Side chains at the interface of a minibinder and a DUF2141 protein

The target is a DUF2141 domain-containing protein from Verminephrobacter eiseniae.

Target sequence: MHIRSNARLAALVLAAPALAQAADLTLEVKNVQGTSGQILVALFNKAEGFPHTYWKTGEVVATPGVVKFVFTGIPEGTYAATAFHDQDNNKKLRTNGLGIPTEPLAFSNNAIGRNGPPAFSDASFKFTGTPQTVTLTLK

Starting minibinder sequence: QNKDFFFDKDYYEKRIKKILKLIAKLLKKIDKELYKKFKKLKKKILEKIEEFSEEEKEKIIDRLLKMLEELQQ

Predicted starting complex, target first:
Amino acid sequence: MHIRSNARLAALVLAAPALAQAADLTLEVKNVQGTSGQILVALFNKAEGFPHTYWKTGEVVATPGVVKFVFTGIPEGTYAATAFHDQDNNKKLRTNGLGIPTEPLAFSNNAIGRNGPPAFSDASFKFTGTPQTVTLTLK
Amino acid sequence: QNKDFFFDKDYYEKRIKKILKLIAKLLKKIDKELYKKFKKLKKKILEKIEEFSEEEKEKIIDRLLKMLEELQQ
Repeated sequence: MHIRSNARLAALVLAAPALAQAADLTLEVKNVQGTSGQILVALFNKAEGFPHTYWKTGEVVATPGVVKFVFTGIPEGTYAATAFHDQDNNKKLRTNGLGIPTEPLAFSNNAIGRNGPPAFSDASFKFTGTPQTVTLTLK
Repeated sequence: QNKDFFFDKDYYEKRIKKILKLIAKLLKKIDKELYKKFKKLKKKILEKIEEFSEEEKEKIIDRLLKMLEELQQ
């Protein structure tokens, strides 16, 4: 009487969850013209409320040329970034009598709007969850 | 926590109001009959301003800027 043991070892295939990657996102803000005030940066993680409802913000002392700001622990995703030179340190974008900005500013992708800010889709970029630098050129 | 420091959520509305004010000021000096007609248009825009989408507000700005451009010629 032969007893064949056909015990199939159920290989428990554990599907590892996809690890969310997070890393430093460096904003490199170019064309800073002077030392007055500060450079204000903001990071947006969704189209809703762009560009007025930021996810994260930062400030750096204004020095001529290039300044950098690092957002740490940014997960993989789609973002837009902004910068402006807050020349009078009031944390508000200055505008003239027609509502046109008078402080230098930038959107990621060099996005430009019509009679106002561009759409999120024009300014958005992919962040891979690995260290990445995005350039914003003040104009 | 203030999240409105860049382009705030009423940026287009504020811009419309500024351009309307400038056009009215110029018309008052140049043509009082056209000024009276423009005041009625201004009132209609302001009564509905919160009902316009951002895209509609952008188009209103474009039209008002063309009107302003004609007045300054």

Every structure and every effect on binding described here comes from a computer prediction, not from a measurement.

If the substitution Lys9Ala is made in the starting binder, binding is predicted to be comparable. Lys9 lies in the loop before helix 1 and rests against the target's His52. Alanine keeps that contact, and the binder's Phe6 picks up the target's Pro51. The long, charged side chain seems to add little here. The starting sequence remains the working design, the best so far and the basis for the next mutant.

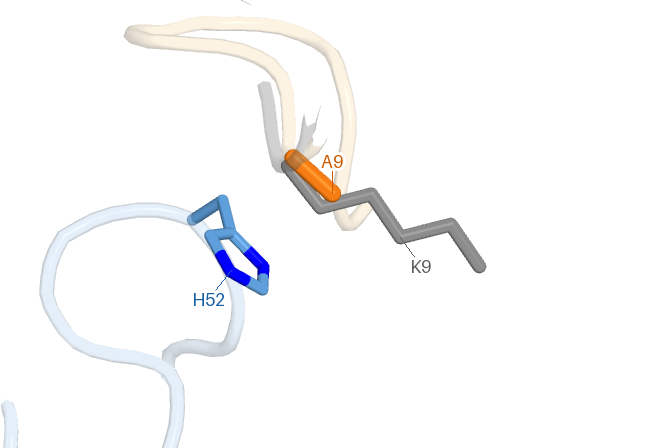
Lys9Ala beside the target's His52, with the old side chain in gray, the new one in orange and target residues in blue. The close-ups each come from a single predicted structure, whose polar contacts are dashed; the description keeps to bonds found in a majority of the models.

Applied together to the working design, Phe5Ser, Tyr11Trp and Ile61Phe are predicted to disfavor binding strongly. Loop residue Phe5 lies against the target's Leu40, Tyr54 and Phe84 and makes a backbone hydrogen bond with Leu93; serine keeps none of this. In helix 1, Trp11 reaches the target's Ile100 but lacks the hydrogen bond from Tyr11 to the Gly99 backbone. In helix 3, Phe61 also meets Ile100. Meanwhile the binder's Phe6 trades the target's Leu93, Leu105 and Phe107 for Leu40, Val41 and Ala42. That displacement may explain the loss, but no single substitution can be blamed, and none is kept.

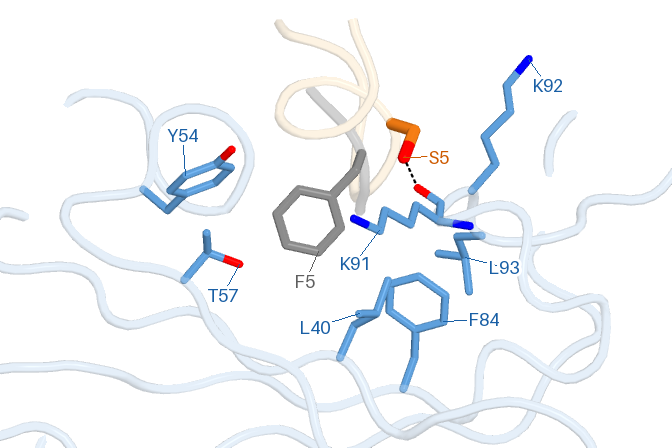
Phe5Ser, with the target's Leu40, Tyr54, Thr57, Phe84, Lys91, Lys92 and Leu93.

In the model, Leu65Tyr appears to compromise binding. Leu65, in helix 3, only grazes the target's Asn115. The larger tyrosine settles against the target's Leu98, as do the binder's Lys18 and Leu68, but Lys18 loses its hydrogen bonds to the target's Thr95 and the Asn96 backbone. The extra bulk may disturb how this target loop meets the binder, so added nonpolar contact need not be a gain. Leu65 stays.

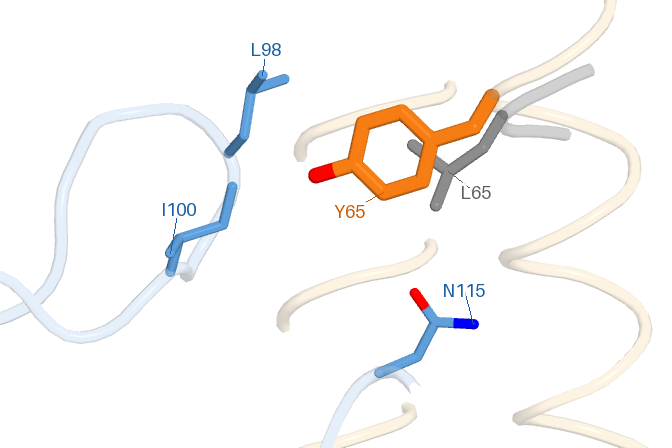
Leu65Tyr, with the target's Leu98, Ile100 and Asn115.

The expected effect of Phe6Met, Phe7Arg and Tyr12Trp together is that binding gets much weaker. In the working design, loop residues Phe6 and Phe7 share a largely hydrophobic surface of the target around Leu93, Leu105 and Phe107, while Tyr12 in helix 1 covers the target's Gly116 and Pro117. The mutant cannot be placed on the target reliably, so its contacts are unknown. Removing both rings and bringing a charge to a nonpolar site is a plausible cause, though the tryptophan may contribute. All three are discarded.

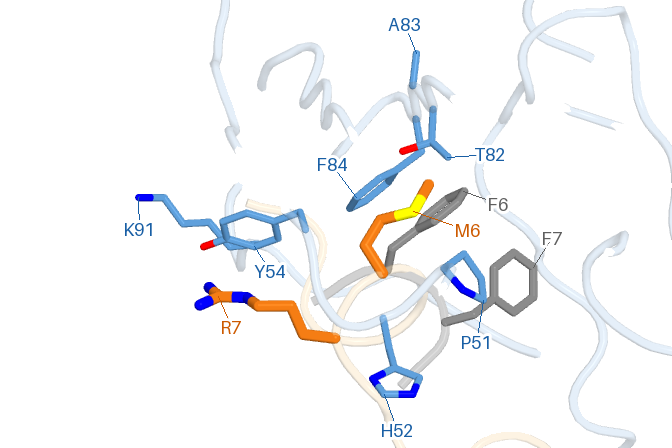
Phe6Met and Phe7Arg, laid onto the earlier design's pose, with the target's Pro51, His52, Tyr54, Thr82, Ala83, Phe84 and Lys91.

The Glu58Asp mutant, set against the working design, is predicted to be a stronger binder. Glu58, in helix 3, forms a salt bridge with the target's Arg114 and a hydrogen bond with Asn115. Aspartate keeps both and adds hydrogen bonds involving its own backbone and that of Asn115. It carries the same charge on a side chain one carbon shorter, which probably lets the helix and the target loop fit together more closely. This mutant becomes the working design.

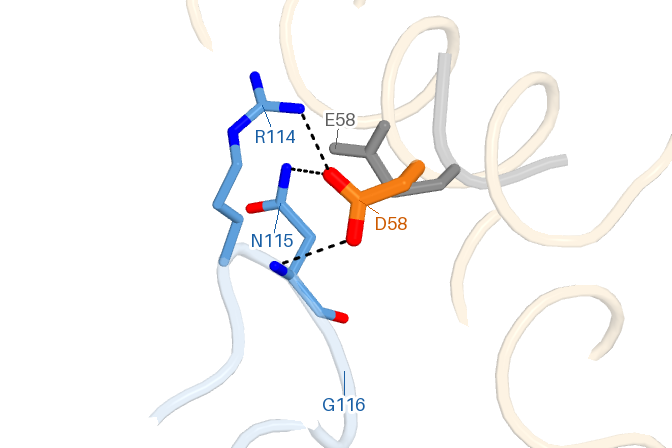
Glu58Asp, with the target's Arg114, Asn115 and Gly116.

If Phe5Gln is made, binding is expected to stay about the same. The ring's contacts with the target's Leu40, Tyr54 and Phe84 disappear. Glutamine, however, preserves the backbone hydrogen bond with Leu93, adds one with the target's Lys91 and leans on Lys92. These new interactions seem to offset the lost packing, so position 5 does not have to be aromatic. With nothing gained overall, Phe5 is retained.

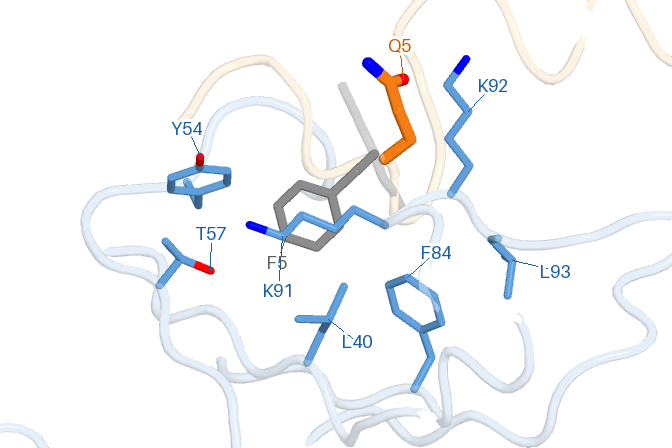
Phe5Gln, with the target's Leu40, Tyr54, Thr57, Phe84, Lys91, Lys92 and Leu93.

Combined in the working design, Phe5Gln, Leu22Met and Ile61Leu are expected to disfavor binding. This time Gln5 holds only the backbone hydrogen bond with the target's Leu93. Met22, in helix 1, makes fuller contact with the target's Leu98 than leucine does, and Leu61 meets Asn115 just as isoleucine does. The binder's Lys18 loses its hydrogen bond to the target's Asn96 backbone. Because Phe5Gln alone is neutral, suspicion falls on the other two substitutions or on the combination. The set is dropped.

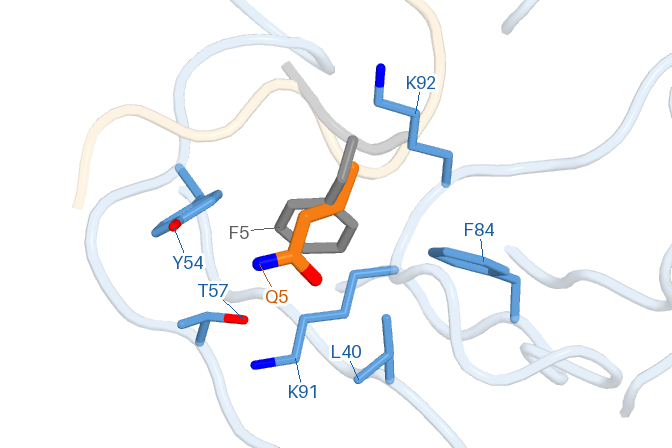
Phe5Gln in the triple mutant, with the target's Leu40, Tyr54, Thr57, Phe84, Lys91 and Lys92.

In the model, the combination of Asp8Pro, Lys18Leu and Asp62Ser appears to boost binding. Position 8 hardly meets the target with either residue, although proline may stiffen the loop that carries the binder's phenylalanines. In helix 1, Lys18 gives up its contact with the target's Gly97 and its hydrogen bond to the Asn96 backbone, and the new leucine lies against Leu98, a natural nonpolar partner. In helix 3, Ser62 keeps the aspartate's hydrogen bond to the target's Asn115 but not its salt bridge with Arg114. The credit cannot be divided, though the lost polar contacts are evidently dispensable in this setting. All three substitutions enter the working design.

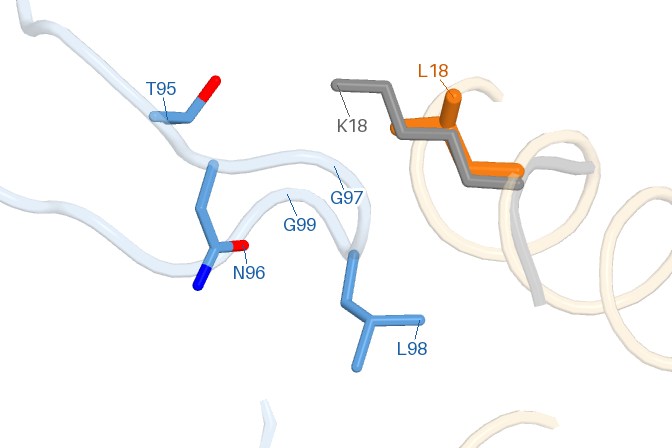
Lys18Leu, with the target's Thr95, Asn96, Gly97, Leu98 and Gly99.

The predicted effect of Phe7Gln is that binding gets far weaker. Phe7 sits among the target's Pro51, Leu93, Pro101, Leu105, Phe107 and Pro117. Of these, glutamine keeps only Pro117, while gaining a hydrogen bond from its backbone to the target's His52. The binder's Phe6 also loses Leu93, and Phe5 loses the target's Lys91. A polar amide is presumably a poor replacement for a ring in such a hydrophobic pocket. The exchange that position 5 tolerates is costly two residues along, and Phe7 stays.

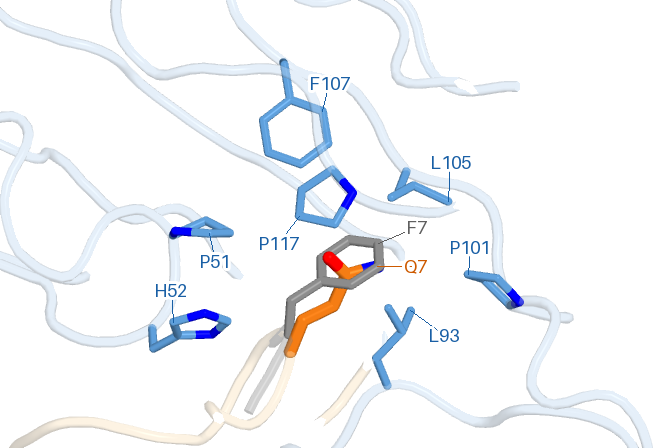
Phe7Gln, with the target's Pro51, His52, Leu93, Pro101, Leu105, Phe107 and Pro117.

The mutant carrying Lys3Leu, Arg15Asp and Glu54Leu is predicted to be a much weaker binder than the working design. Before the change, loop residue Lys3 touches the target's Tyr54, and the binder's Glu54 in helix 3 only brushes the target's His52. Arg15, in helix 1, donates hydrogen bonds to the backbone at the target's Leu98 and Asn115. No dependable arrangement of the mutant complex emerges. Aspartate is short and cannot donate those bonds, making Arg15Asp the leading suspect, but it is not tested alone. None of the three is adopted.

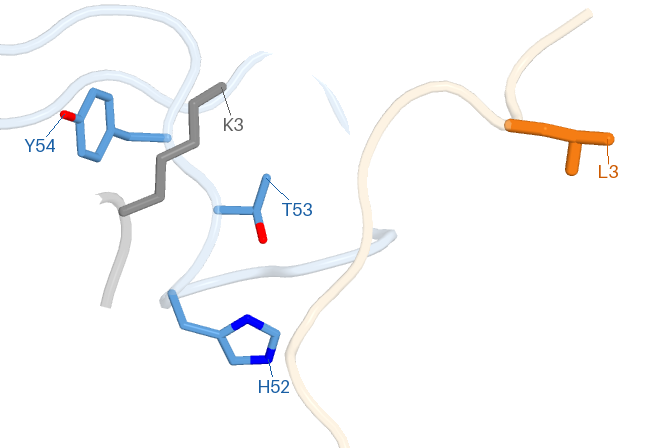
Lys3Leu, laid onto the earlier design's pose, with the target's His52, Thr53 and Tyr54.

If Asp4Asn is made, binding is predicted to be comparable. This loop position makes only glancing contact with the target's His52, whether it holds the acid or the amide. The binder's Phe5 loses its contact with the target's Lys91 at no apparent cost. The charge seems to matter little in this design, and Asp4 remains.

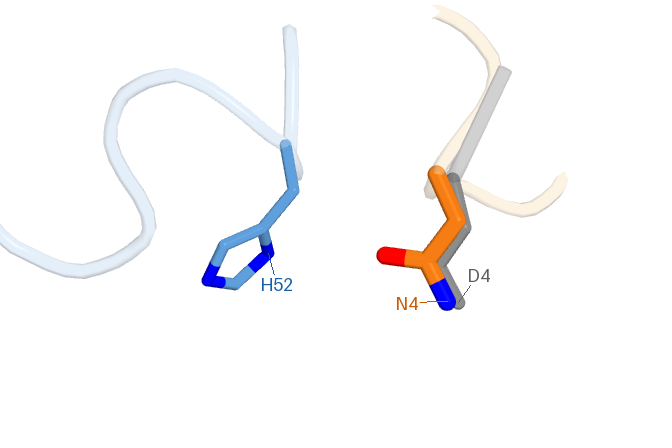
Asp4Asn, with the target's His52.

Applied to the working design, Phe7Ala is predicted to disfavor binding sharply. Alanine leaves the ring's hydrophobic contacts unmade and merely skims the target's Pro51 and His52. Once again the binder's Phe6 comes away from the target's Leu93. Alanine introduces no polar group, so together with Phe7Gln it suggests that the pocket needs filling, and that Phe7 helps to seat its neighbor. The phenylalanine is kept.

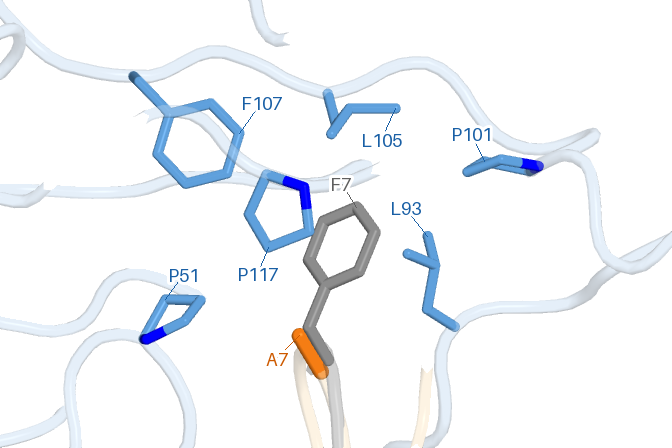
Phe7Ala, with the target's Pro51, Leu93, Pro101, Leu105, Phe107 and Pro117.

In the model, Lys3Phe, Tyr12Val and Ile61Thr together appear to compromise binding. Phe3 keeps the contact with the target's Tyr54 and adds a hydrogen bond to it through the binder's backbone. Thr61 still meets the target's Asn115, but Val12 falls short of the Gly116 and Pro117 surface that tyrosine covers. The binder's Arg15 and Asp58 both lose their hydrogen bonds to the Asn115 backbone. The smaller side chains at 12 and 61 may support this target loop less well, although their effects cannot be separated. The working design is unchanged.

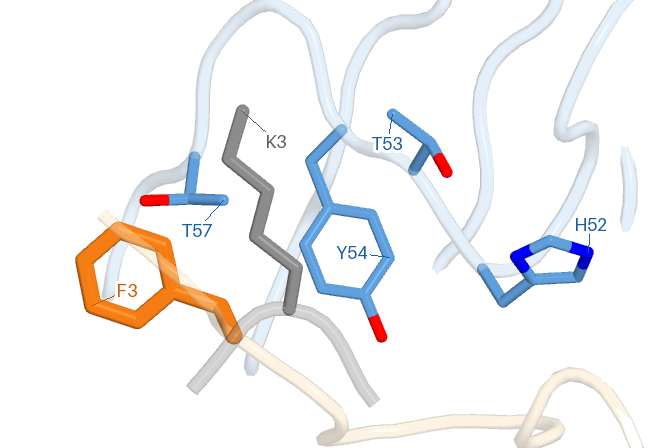
Lys3Phe, with the target's His52, Thr53, Tyr54 and Thr57.

The computed effect of Leu18Met is that binding gets neither stronger nor weaker. Both side chains lie against the target's Leu98, and the only contact lost is between the binder's Phe5 and the target's Lys91. The site seems to accept either medium-sized nonpolar residue. Leu18 stays.

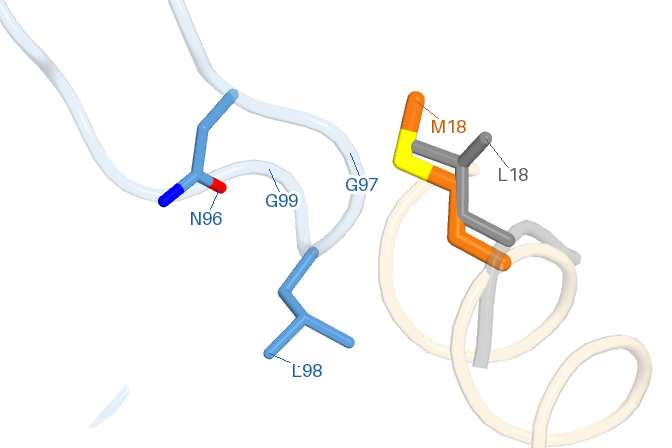
Leu18Met, with the target's Asn96, Gly97, Leu98 and Gly99.

The Lys9Ala mutant, now set against the current working design, is predicted to be a stronger binder. Alanine again keeps the contact with the target's His52, and the differences arise nearby. The binder's Asp4 forms a salt bridge with the target's Lys92, while Phe5 gains Ala42 and gives up both Lys91 and its backbone hydrogen bond with Leu93. Perhaps the loop, which now contains Pro8, settles differently without the lysine, but the contacts do not establish this. A substitution that is neutral in one background can help in another, and Ala9 joins the working design.

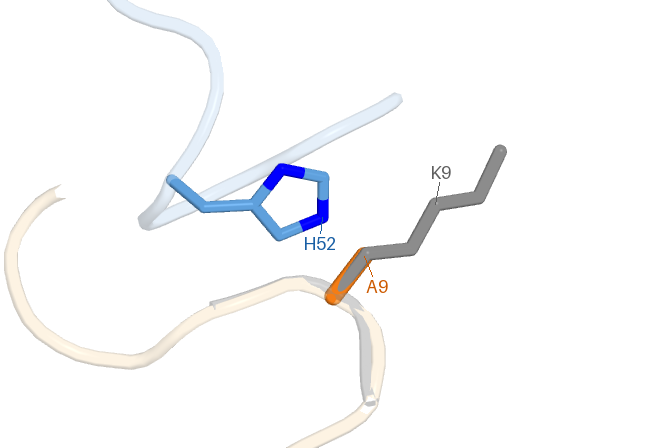
Lys9Ala in the later background, with the target's His52.

If Phe6Met, Phe7Leu and Arg15Met are made together, binding is expected to be far poorer. Met6 keeps the target's Phe84, Leu93 and Phe107 but loses Pro51, Thr82 and Leu105. Leu7 reaches only Leu93 and Pro117. Met15 cannot make the arginine's hydrogen bonds to the target backbone and scarcely meets the target at all. The salt bridge from the binder's Asp4 to Lys92 also goes, and new hydrogen bonds from the binder's Phe5 and Tyr11 do not compensate. Aliphatic side chains seem to fill the hydrophobic site less completely than rings, though the loss of Arg15 may matter as much. These substitutions are left out.

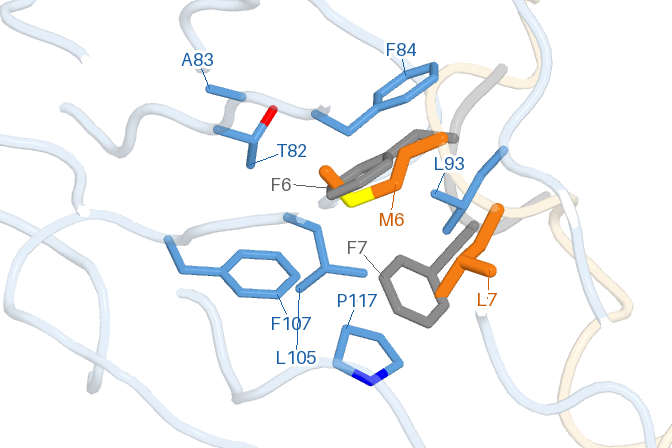
Phe6Met and Phe7Leu, with the target's Thr82, Ala83, Phe84, Leu93, Leu105, Phe107 and Pro117.

The best design overall carries Asp8Pro, Lys9Ala, Lys18Leu, Glu58Asp and Asp62Ser. It is predicted to bind far better than the starting binder, and its interface is modelled with confidence.

Final sequence: QNKDFFFPADYYEKRIKLILKLIAKLLKKIDKELYKKFKKLKKKILEKIEEFSEEEKDKIISRLLKMLEELQQ

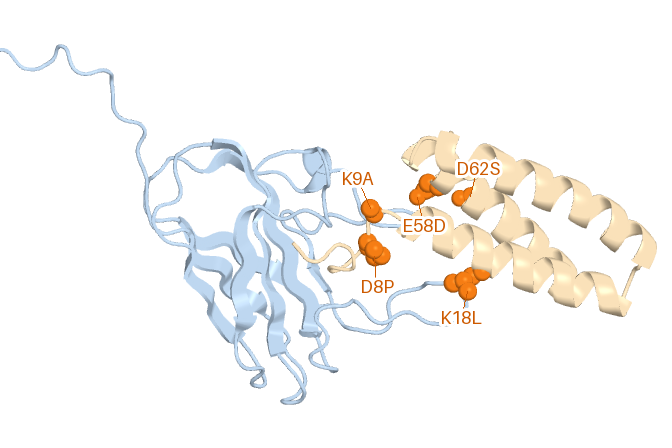
The whole final complex, with the target in pale blue, the binder in pale orange and the side chains that differ from the start as orange spheres.

Above all, the predictions favor large aromatic side chains at binder positions 6 and 7, set into the target's hydrophobic surface around Leu93, Leu105 and Phe107. The evidence is direct for Phe7, whereas Phe6 is changed only in combinations. Position 5 is more forgiving and accepts glutamine.

Along the target's loops, the predictions favor side chains that supply hydrogen bonds. The binder's Tyr11 and Arg15 engage the target backbone at Gly99, Leu98 and Asn115, with Tyr12 covering Gly116 and Pro117, although none of these is tested singly. Position 58 does better with aspartate than with glutamate opposite the target's Arg114 and Asn115, where the binder's Ile61 and Ser62 also make contact. Leucine or methionine suits position 18, and alanine suits position 9 in the improved background.

The changes to avoid, according to the predictions, are a small or polar residue at position 7, a bulky tyrosine at position 65, and combinations that remove Arg15 or loosen the binder's hold on the target's Asn115 loop.